Engineer: This site on holo-[acyl-carrier-protein] synthase, from Sphingomonadales, is mostly β-strand, with greasy side chains lying among polar and charged ones. How does a helical minibinder cover the first kind without leaving the second short of partners?

The target is: MLIGIGADILQIERFRRSLARFGRGYLEEVFSEEELARSRVAANLTEASFYARAFCAKEACAKALGTGIDETVDWYDISVDQSTSPATITLSGGAITRLAALTPTGFQSVISLDLGSKNGLAQACVMISVVQTGQ

The starting binder is: SEEELKEKNQKIIKRFSEILEKYEEEGLDLEEAFKEFAKYLGKLNGPEDAKEYQEEFRDFFKKLKDEIN

Structure prediction before any mutation:
């Protein structure tokens, strides 16, 4: 049963200009130390492309949760790992609480993520589904 | 199973991403993008989910159109 859908698209050059203007603090407001420590080499991406993709994934996930990024679901509550194929999302804090509220008793949730970049755009799509526990 | 659902959803979300990308490159109307995606959903094995997925994605495409405008 599909319970949430989110997507986000962003111009990588706009993201790069913001990063250049505001510096590393721009990244630190959105990405945890763990996320910032992850290697970009396996993805073969520029810094701007790598983080723009992850930014889109966080936005898409928050939209799929039905809140967007707000006072209850924050940037750090949604962790994105691009070292796997497919890339993965891990929820904590307000995000995992929100997911639990959307998940019926006797069901478990499944989060699916696709993210990428092409022609100067970063994009991410998230689906949240539920399945009966043990099915 | 959870594993089967993950695999199915990964295929669906990949196709969704491809259609959105095509829309951006070719200037397709979001309404036309949804029509193409709904046709894909209608061809999936097990029609029991096809209608639900088409309805949820229809609502999503409406929201996405409003965000762009």
């Amino acid at each position: 049963m599909l319970i949430g859908i989110g997507a986000d698209i962003l111009q990588i050059e706009r993201f790069r200009r913001s990063l250049a203007r505001f510096g590393r603090g721009y990244l630190e407001e959105v990405f945890s130390e763990e996320e910032l420590a992850r290697s970009r080499v396996a993805a073969n991406l520029t810094e701007a492309s790598f983080y723009a993709r992850a930014f889109c994934a966080k936005e898409a996930c928050a939209k799929a949760l039905g809140t967007g990024i707000d006072e209850t679901v924050d940037w750090y509550d949604i962790s994105v790992d691009q070292s796997t194929s497919p890339a993965t999302i891990t929820l904590s804090g307000g995000a995992i609480t929100r997911l639990a509220a959307l998940t019926p008793t006797g069901f478990q949730s499944v989060i699916s993520l696709d993210l990428g970049s092409k022609n100067g755009l970063a994009q991410a799509c998230v689906m949240i589904s539920v399945v009966q526990t043990g099915q | 199973s959870e594993e089967e659902l993950k695999e199915k959803n990964q295929k669906i979300i990949k196709r969704f991403s491809e259609i959105l990308e095509k829309y951006e490159e070719e200037g397709l109307d979001l309404e036309e993008a949804f029509k193409e995606f709904a046709k894909y959903l209608g061809k999936l094995n097990g029609p029991e989910d096809a209608k639900e997925y088409q309805e949820e994605f229809r609502d999503f495409f409406k929201k996405l159109k409003d965000e762009i405008n």

Analyst: It meets the strands with helices 1 and 3. All structures and outcomes here come from computation, with nothing measured experimentally. Each step is compared with the template, the best design so far.

Engineer: What about glutamate in place of Lys14 and arginine in place of Ser17, on helix 1?

Analyst: Predicted affinity is far lower. Lys14 forms a salt bridge with the target's Asp114, and Ser17 hydrogen-bonds to Asp114 and Gln123. The variant has no reliable placement. Glutamate may repel Asp114, but the two mutations cannot be separated.

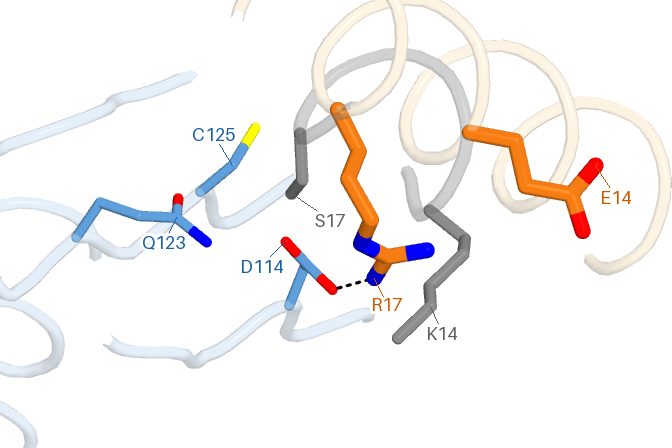
Glutamate at 14 and arginine at 17 near target Asp114, Gln123 and Cys125, with old side chains gray, new ones orange and target residues blue. Here and below, any dashes link polar atoms that lie close in one sampled model; a bond that most other predictions lack is treated as absent in the text.

Engineer: And glutamine in place of Glu2, with phenylalanine in place of Leu5?

Analyst: That is a better predicted binder, and it becomes the template. Gln2 keeps the hydrogen bond to target Gln108 but leaves Val110. Phe5 covers Val110, Ser129 and Val131, as leucine does, and adds Val130. A broad ring plausibly suits this valine-rich patch, though either mutation could be responsible.

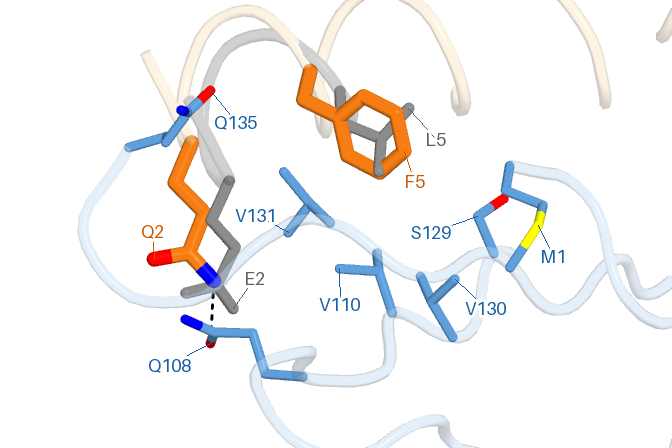
Glutamine at 2 and phenylalanine at 5 with target Gln108, Val110, Ser129, Val130 and Val131.

Engineer: Proline in place of Ser17, and leucine in place of Glu52 on helix 3?

Analyst: Predicted affinity drops sharply, and the binding position becomes uncertain. Proline tends to break a helix and lacks serine's hydroxyl for target Asp114. Leucine cannot reproduce Glu52's hydrogen bond to the backbone of target Leu2.

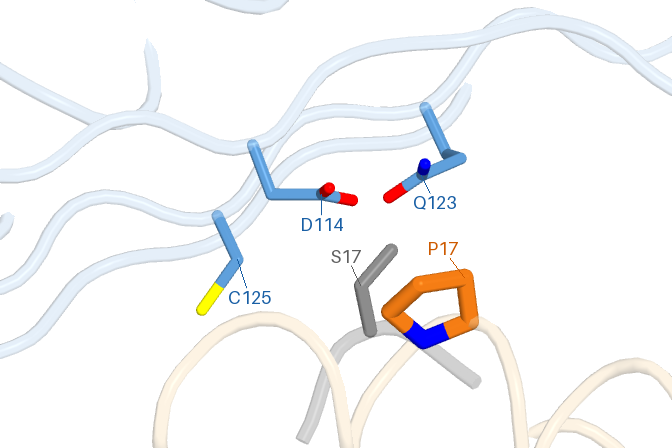
Proline at 17 beside target Asp114, Gln123 and Cys125.

Engineer: Phenylalanine in place of Tyr53, also on helix 3?

Analyst: It is a much poorer predicted binder, with no dependable pose. Tyr53 only grazes target Leu2, Met127 and Ser129, so its contacts do not explain why removing a hydroxyl costs so much.

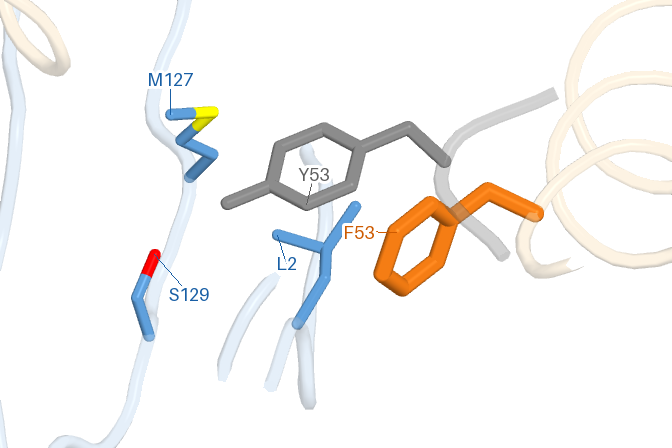
Phenylalanine at 53, overlaid on the template's pose, near target Leu2, Met127 and Ser129.

Engineer: Glutamate in place of Lys6, on helix 1?

Analyst: Predicted affinity is much lower. Either side chain rests on target Val110, but elsewhere Lys14 loses its salt bridge to Asp114 and Glu52 its bond to the target backbone. The charge reversal may shift how the whole binder sits.

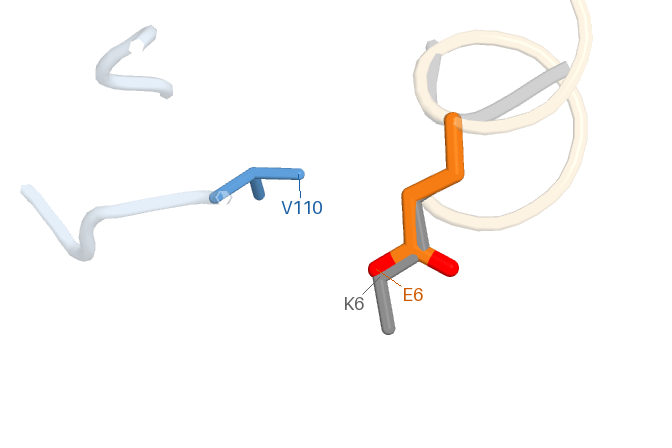
Glutamate at 6 against target Val110.

Engineer: Lysine in place of Glu56, on helix 3?

Analyst: Predicted affinity is higher, and the mutation joins the template. Both residues lie against target Leu2, so no new contact accounts for it. Lysine's longer hydrocarbon stem or its charge may suit the spot better.

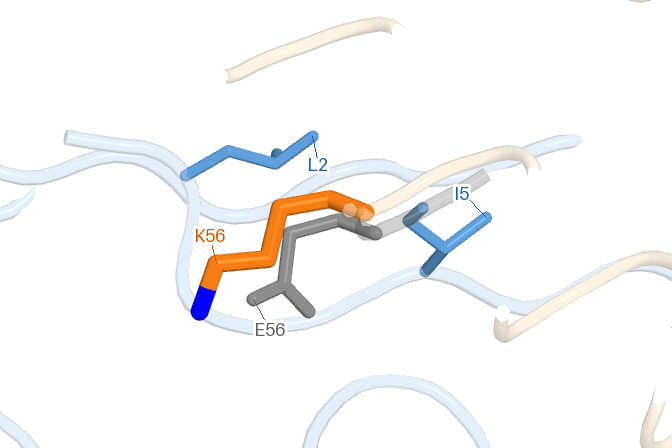
Lysine at 56 near target Leu2 and Ile5.

Engineer: Methionine in place of Phe5, with tyrosine in place of Phe57?

Analyst: The pair makes a far poorer predicted binder. Met5 keeps the ring's partners. Phe57, on helix 3, lies on target Leu2, Ile5 and Met127, whereas tyrosine retains only Ile5, perhaps because its hydroxyl fits badly among greasy groups. Gln2 and Glu52 also lose their hydrogen bonds to the target.

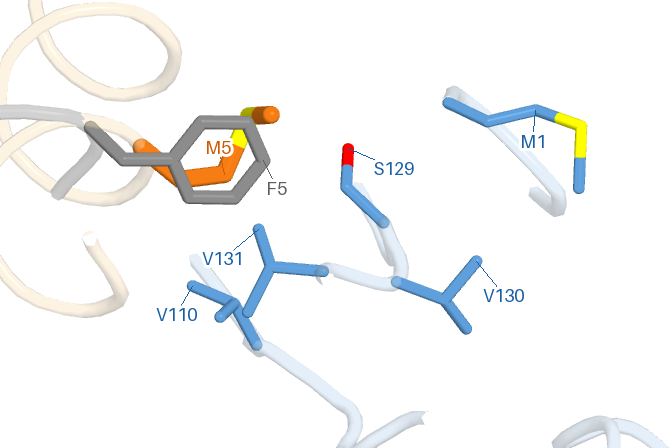
Methionine at 5 over target Val110, Ser129, Val130 and Val131.

Engineer: Aspartate in place of Glu21, and valine in place of Phe57?

Analyst: Predicted affinity falls a long way, and no convincing complex emerges. Glu21 merely brushes target Lys118 and Gln123, so I suspect the lost ring more: valine is probably too short to span Leu2, Ile5 and Met127.

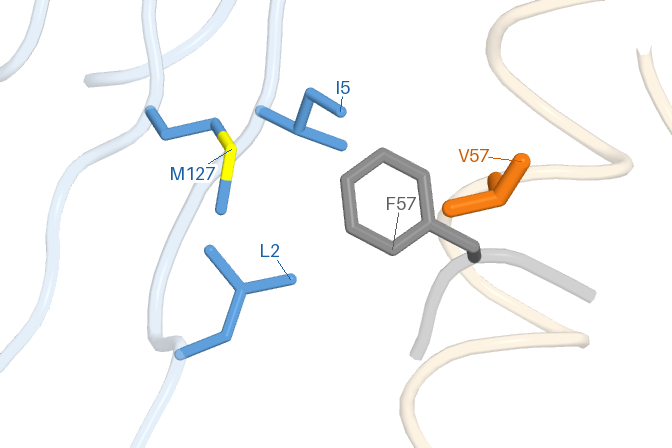
Valine at 57 near target Leu2, Ile5 and Met127.

Engineer: Glycine in place of Phe16, with isoleucine in place of Leu20?

Analyst: This is a much poorer predicted binder. Phe16, midway along helix 1, covers target Ile5 and Cys125, while glycine makes no lasting contact and may loosen the helix. Position 20 only skims the target with either residue, making glycine the likelier cause.

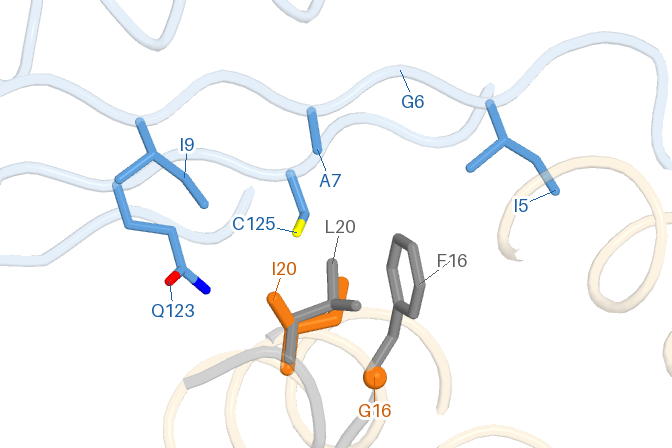
Glycine at 16 and isoleucine at 20 with target Ile5, Ala7, Ile9, Gln123 and Cys125.

Engineer: Arginine in place of Ser17, with valine in place of Phe57?

Analyst: Predicted affinity is far lower. Arg17 forms a salt bridge with target Asp114 and lies along Leu115, Gln123 and Cys125. But Val57 scarcely reaches Ile5, and the binder's Asn9 and Glu52 lose their hydrogen bonds to Ser129 and Leu2. A useful local contact may be masked by damage elsewhere.

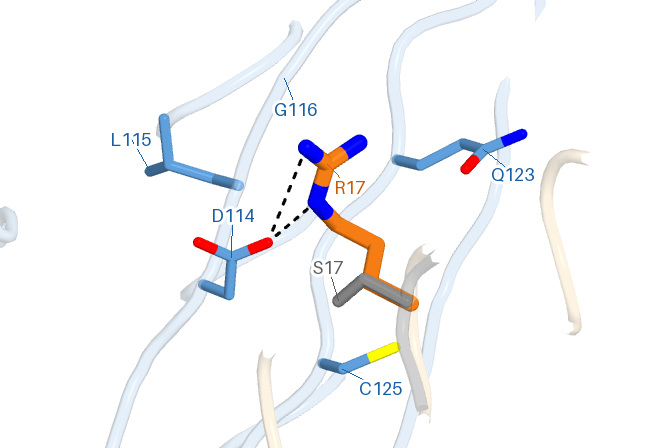
Arginine at 17 among target Asp114, Leu115, Gly116, Gln123 and Cys125.

Engineer: Threonine in place of both Gln2 and Glu21?

Analyst: Predicted affinity is essentially unchanged, so the template stays. Thr2 trades the hydrogen bond to target Gln108 for one to the backbone of Gln135, and Thr21 just skims Gln123. Both positions seem permissive.

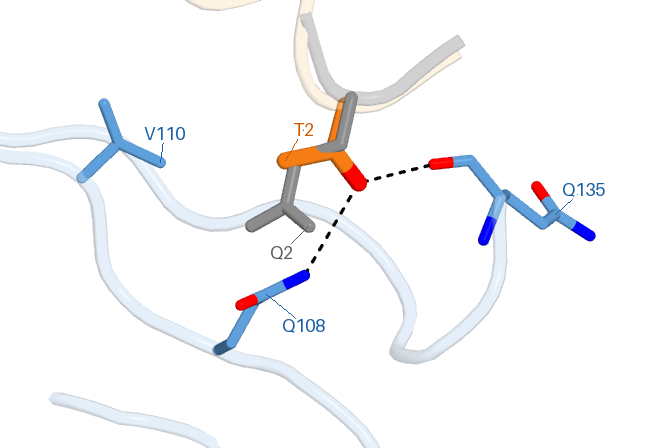
Threonine at 2 near target Gln108, Val110 and Gln135.

Engineer: Tyrosine in place of Phe5, and aspartate in place of Glu21?

Analyst: The result is a far poorer predicted binder, without a trustworthy pose. A hydroxyl may be unwelcome where Phe5 meets target Val110 and Val131. However, Asp21 appears in an earlier large drop too, and aspartate favors helices less than glutamate does.

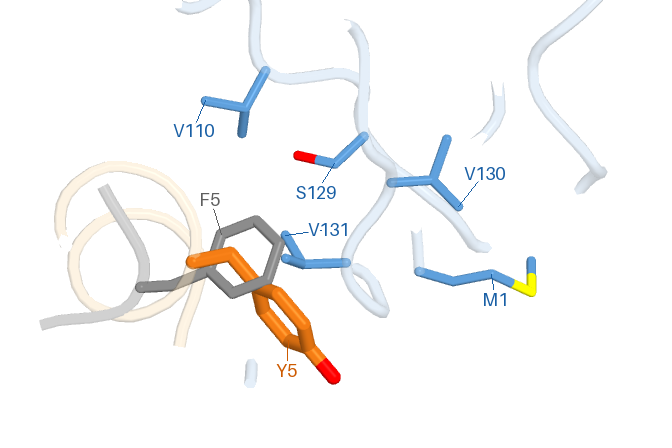
Tyrosine at 5 beside target Val110, Ser129, Val130 and Val131.

Engineer: Aspartate in place of Glu25, with leucine in place of Phe57?

Analyst: Predicted affinity is much lower, with the placement again in doubt. Glu25, late in helix 1, makes a salt bridge with target Lys118 and a hydrogen bond to Asn119. Aspartate may fall short of them, just as leucine may underfill the space by Leu2, Ile5 and Met127.

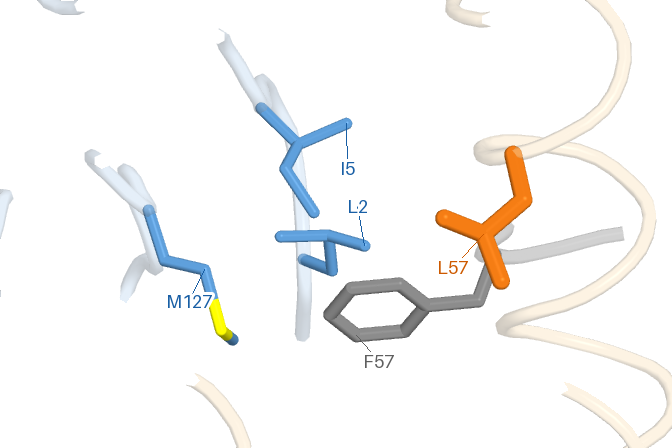
Leucine at 57 near target Leu2, Ile5 and Met127.

Engineer: Histidine in place of Glu24?

Analyst: It is an equivalent predicted binder and is not kept. Both residues lean on target Ile9 from helix 1, which suggests the negative charge is dispensable there.

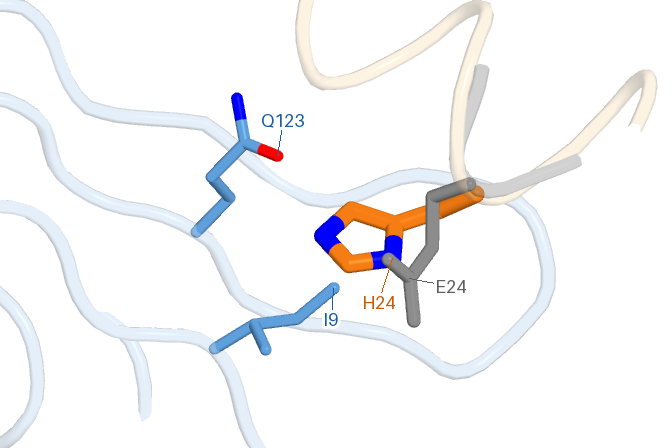
Histidine at 24 near target Ile9 and Gln123.

Engineer: Methionine in place of Gln10, and isoleucine in place of Ser17?

Analyst: Predicted affinity drops steeply, and the binder finds no reliable seat. Gln10 touches target Pro86 and hydrogen-bonds to the backbone of Leu113, while Ser17 bonds to Asp114. Neither nonpolar side chain can supply those bonds, probably leaving polar groups unpartnered.

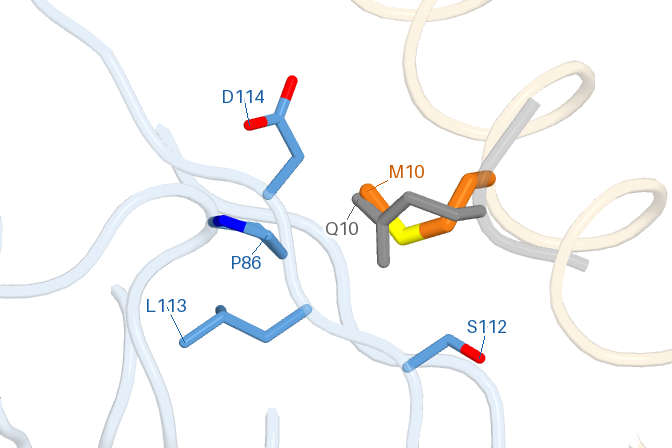
Methionine at 10 near target Pro86, Ser112, Leu113 and Asp114.

Engineer: Leucine in place of Glu21?

Analyst: Predicted affinity stays about level, and the template stands. Leucine settles against target Gln123, which glutamate only brushes. An added contact need not bring a gain.

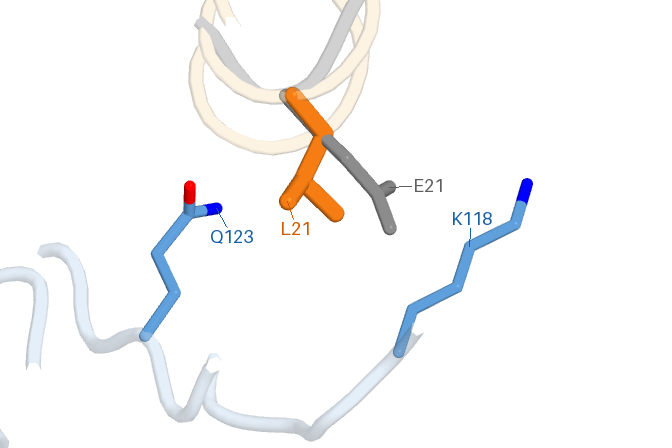
Leucine at 21 near target Lys118 and Gln123.

Engineer: Methionine in place of Lys14?

Analyst: There is no real change in predicted affinity, so lysine stays. In this template Lys14 hardly meets target Asp114, and methionine rests against it. Positive charge here appears optional.

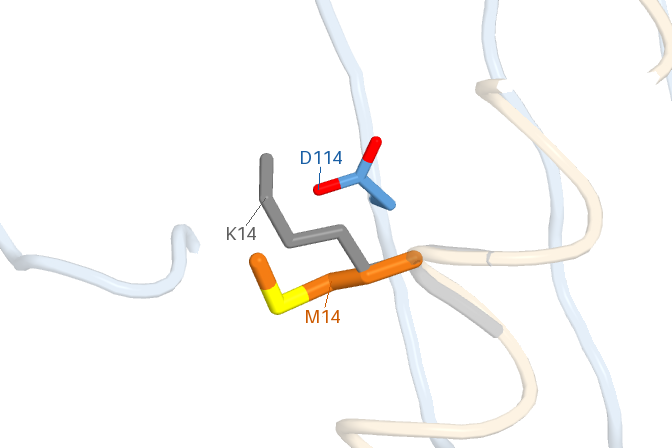
Methionine at 14 beside target Asp114.

Engineer: Leucine in place of Gln2, with arginine in place of Ser17?

Analyst: That gives a better predicted binder, and both are kept. The binder's Leu2 lies against target Gln108 instead of hydrogen-bonding to it. Arg17 replaces serine's hydrogen bonds with a salt bridge to Asp114 and stretches along Leu115, Gln123 and Cys125. Its earlier losses may therefore reflect the accompanying Glu14 or Val57, though arginine is never tested alone.

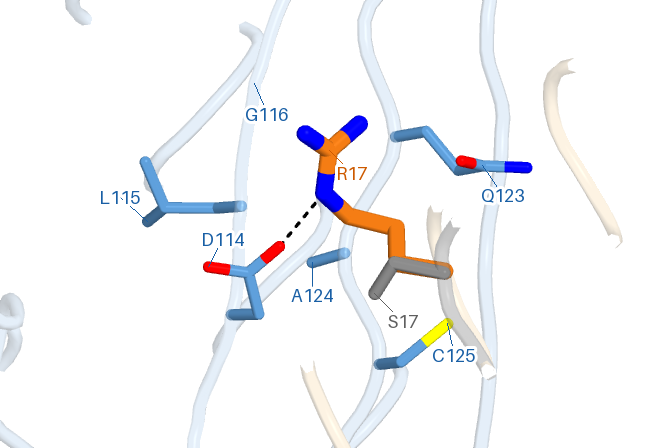
Arginine at 17 with target Asp114, Leu115, Gly116, Gln123, Ala124 and Cys125.

Engineer: Which design comes out best overall?

Analyst: That one, carrying Leu2, Phe5, Arg17 and Lys56. Its predicted affinity is far higher than the starting binder's, and its interface is modelled with confidence.

Its sequence is: SLEEFKEKNQKIIKRFREILEKYEEEGLDLEEAFKEFAKYLGKLNGPEDAKEYQEKFRDFFKKLKDEIN

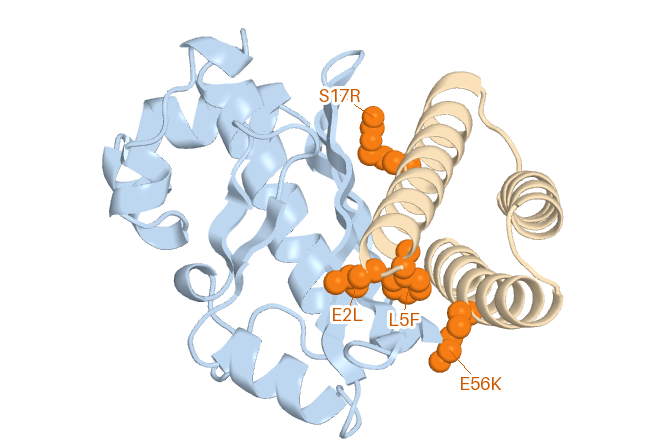
The final complex, with the target pale blue, the binder pale orange and side chains that differ from the start as orange spheres.

Engineer: So what does this target want from a binder?

Analyst: The predictions favor a broad nonpolar core: binder Phe5 on target Val110 and Val131, Phe16 on Ile5 and Cys125, and Phe57 on Leu2, Ile5 and Met127. Ile12, Ile13 and Phe60 extend it, though they go untested.

Around that core they favor polar side chains with matching partners: binder Asn9 for target Ser129, Gln10 and Glu52 for the backbone, Arg17 for Asp114, and Glu25 for Lys118 and Asn119. Lysine beats glutamate at binder positions 6 and 56, and tyrosine beats phenylalanine at 53. Positions 2, 14, 21 and 24 allow some variety.

They disfavor smaller or hydroxyl-bearing replacements for those phenylalanines, glycine or proline within helix 1, glutamate at 14, aspartate at 21 or 25, and nonpolar residues at 10, 17 or 52. These warnings all come from paired mutations, so each is less certain individually.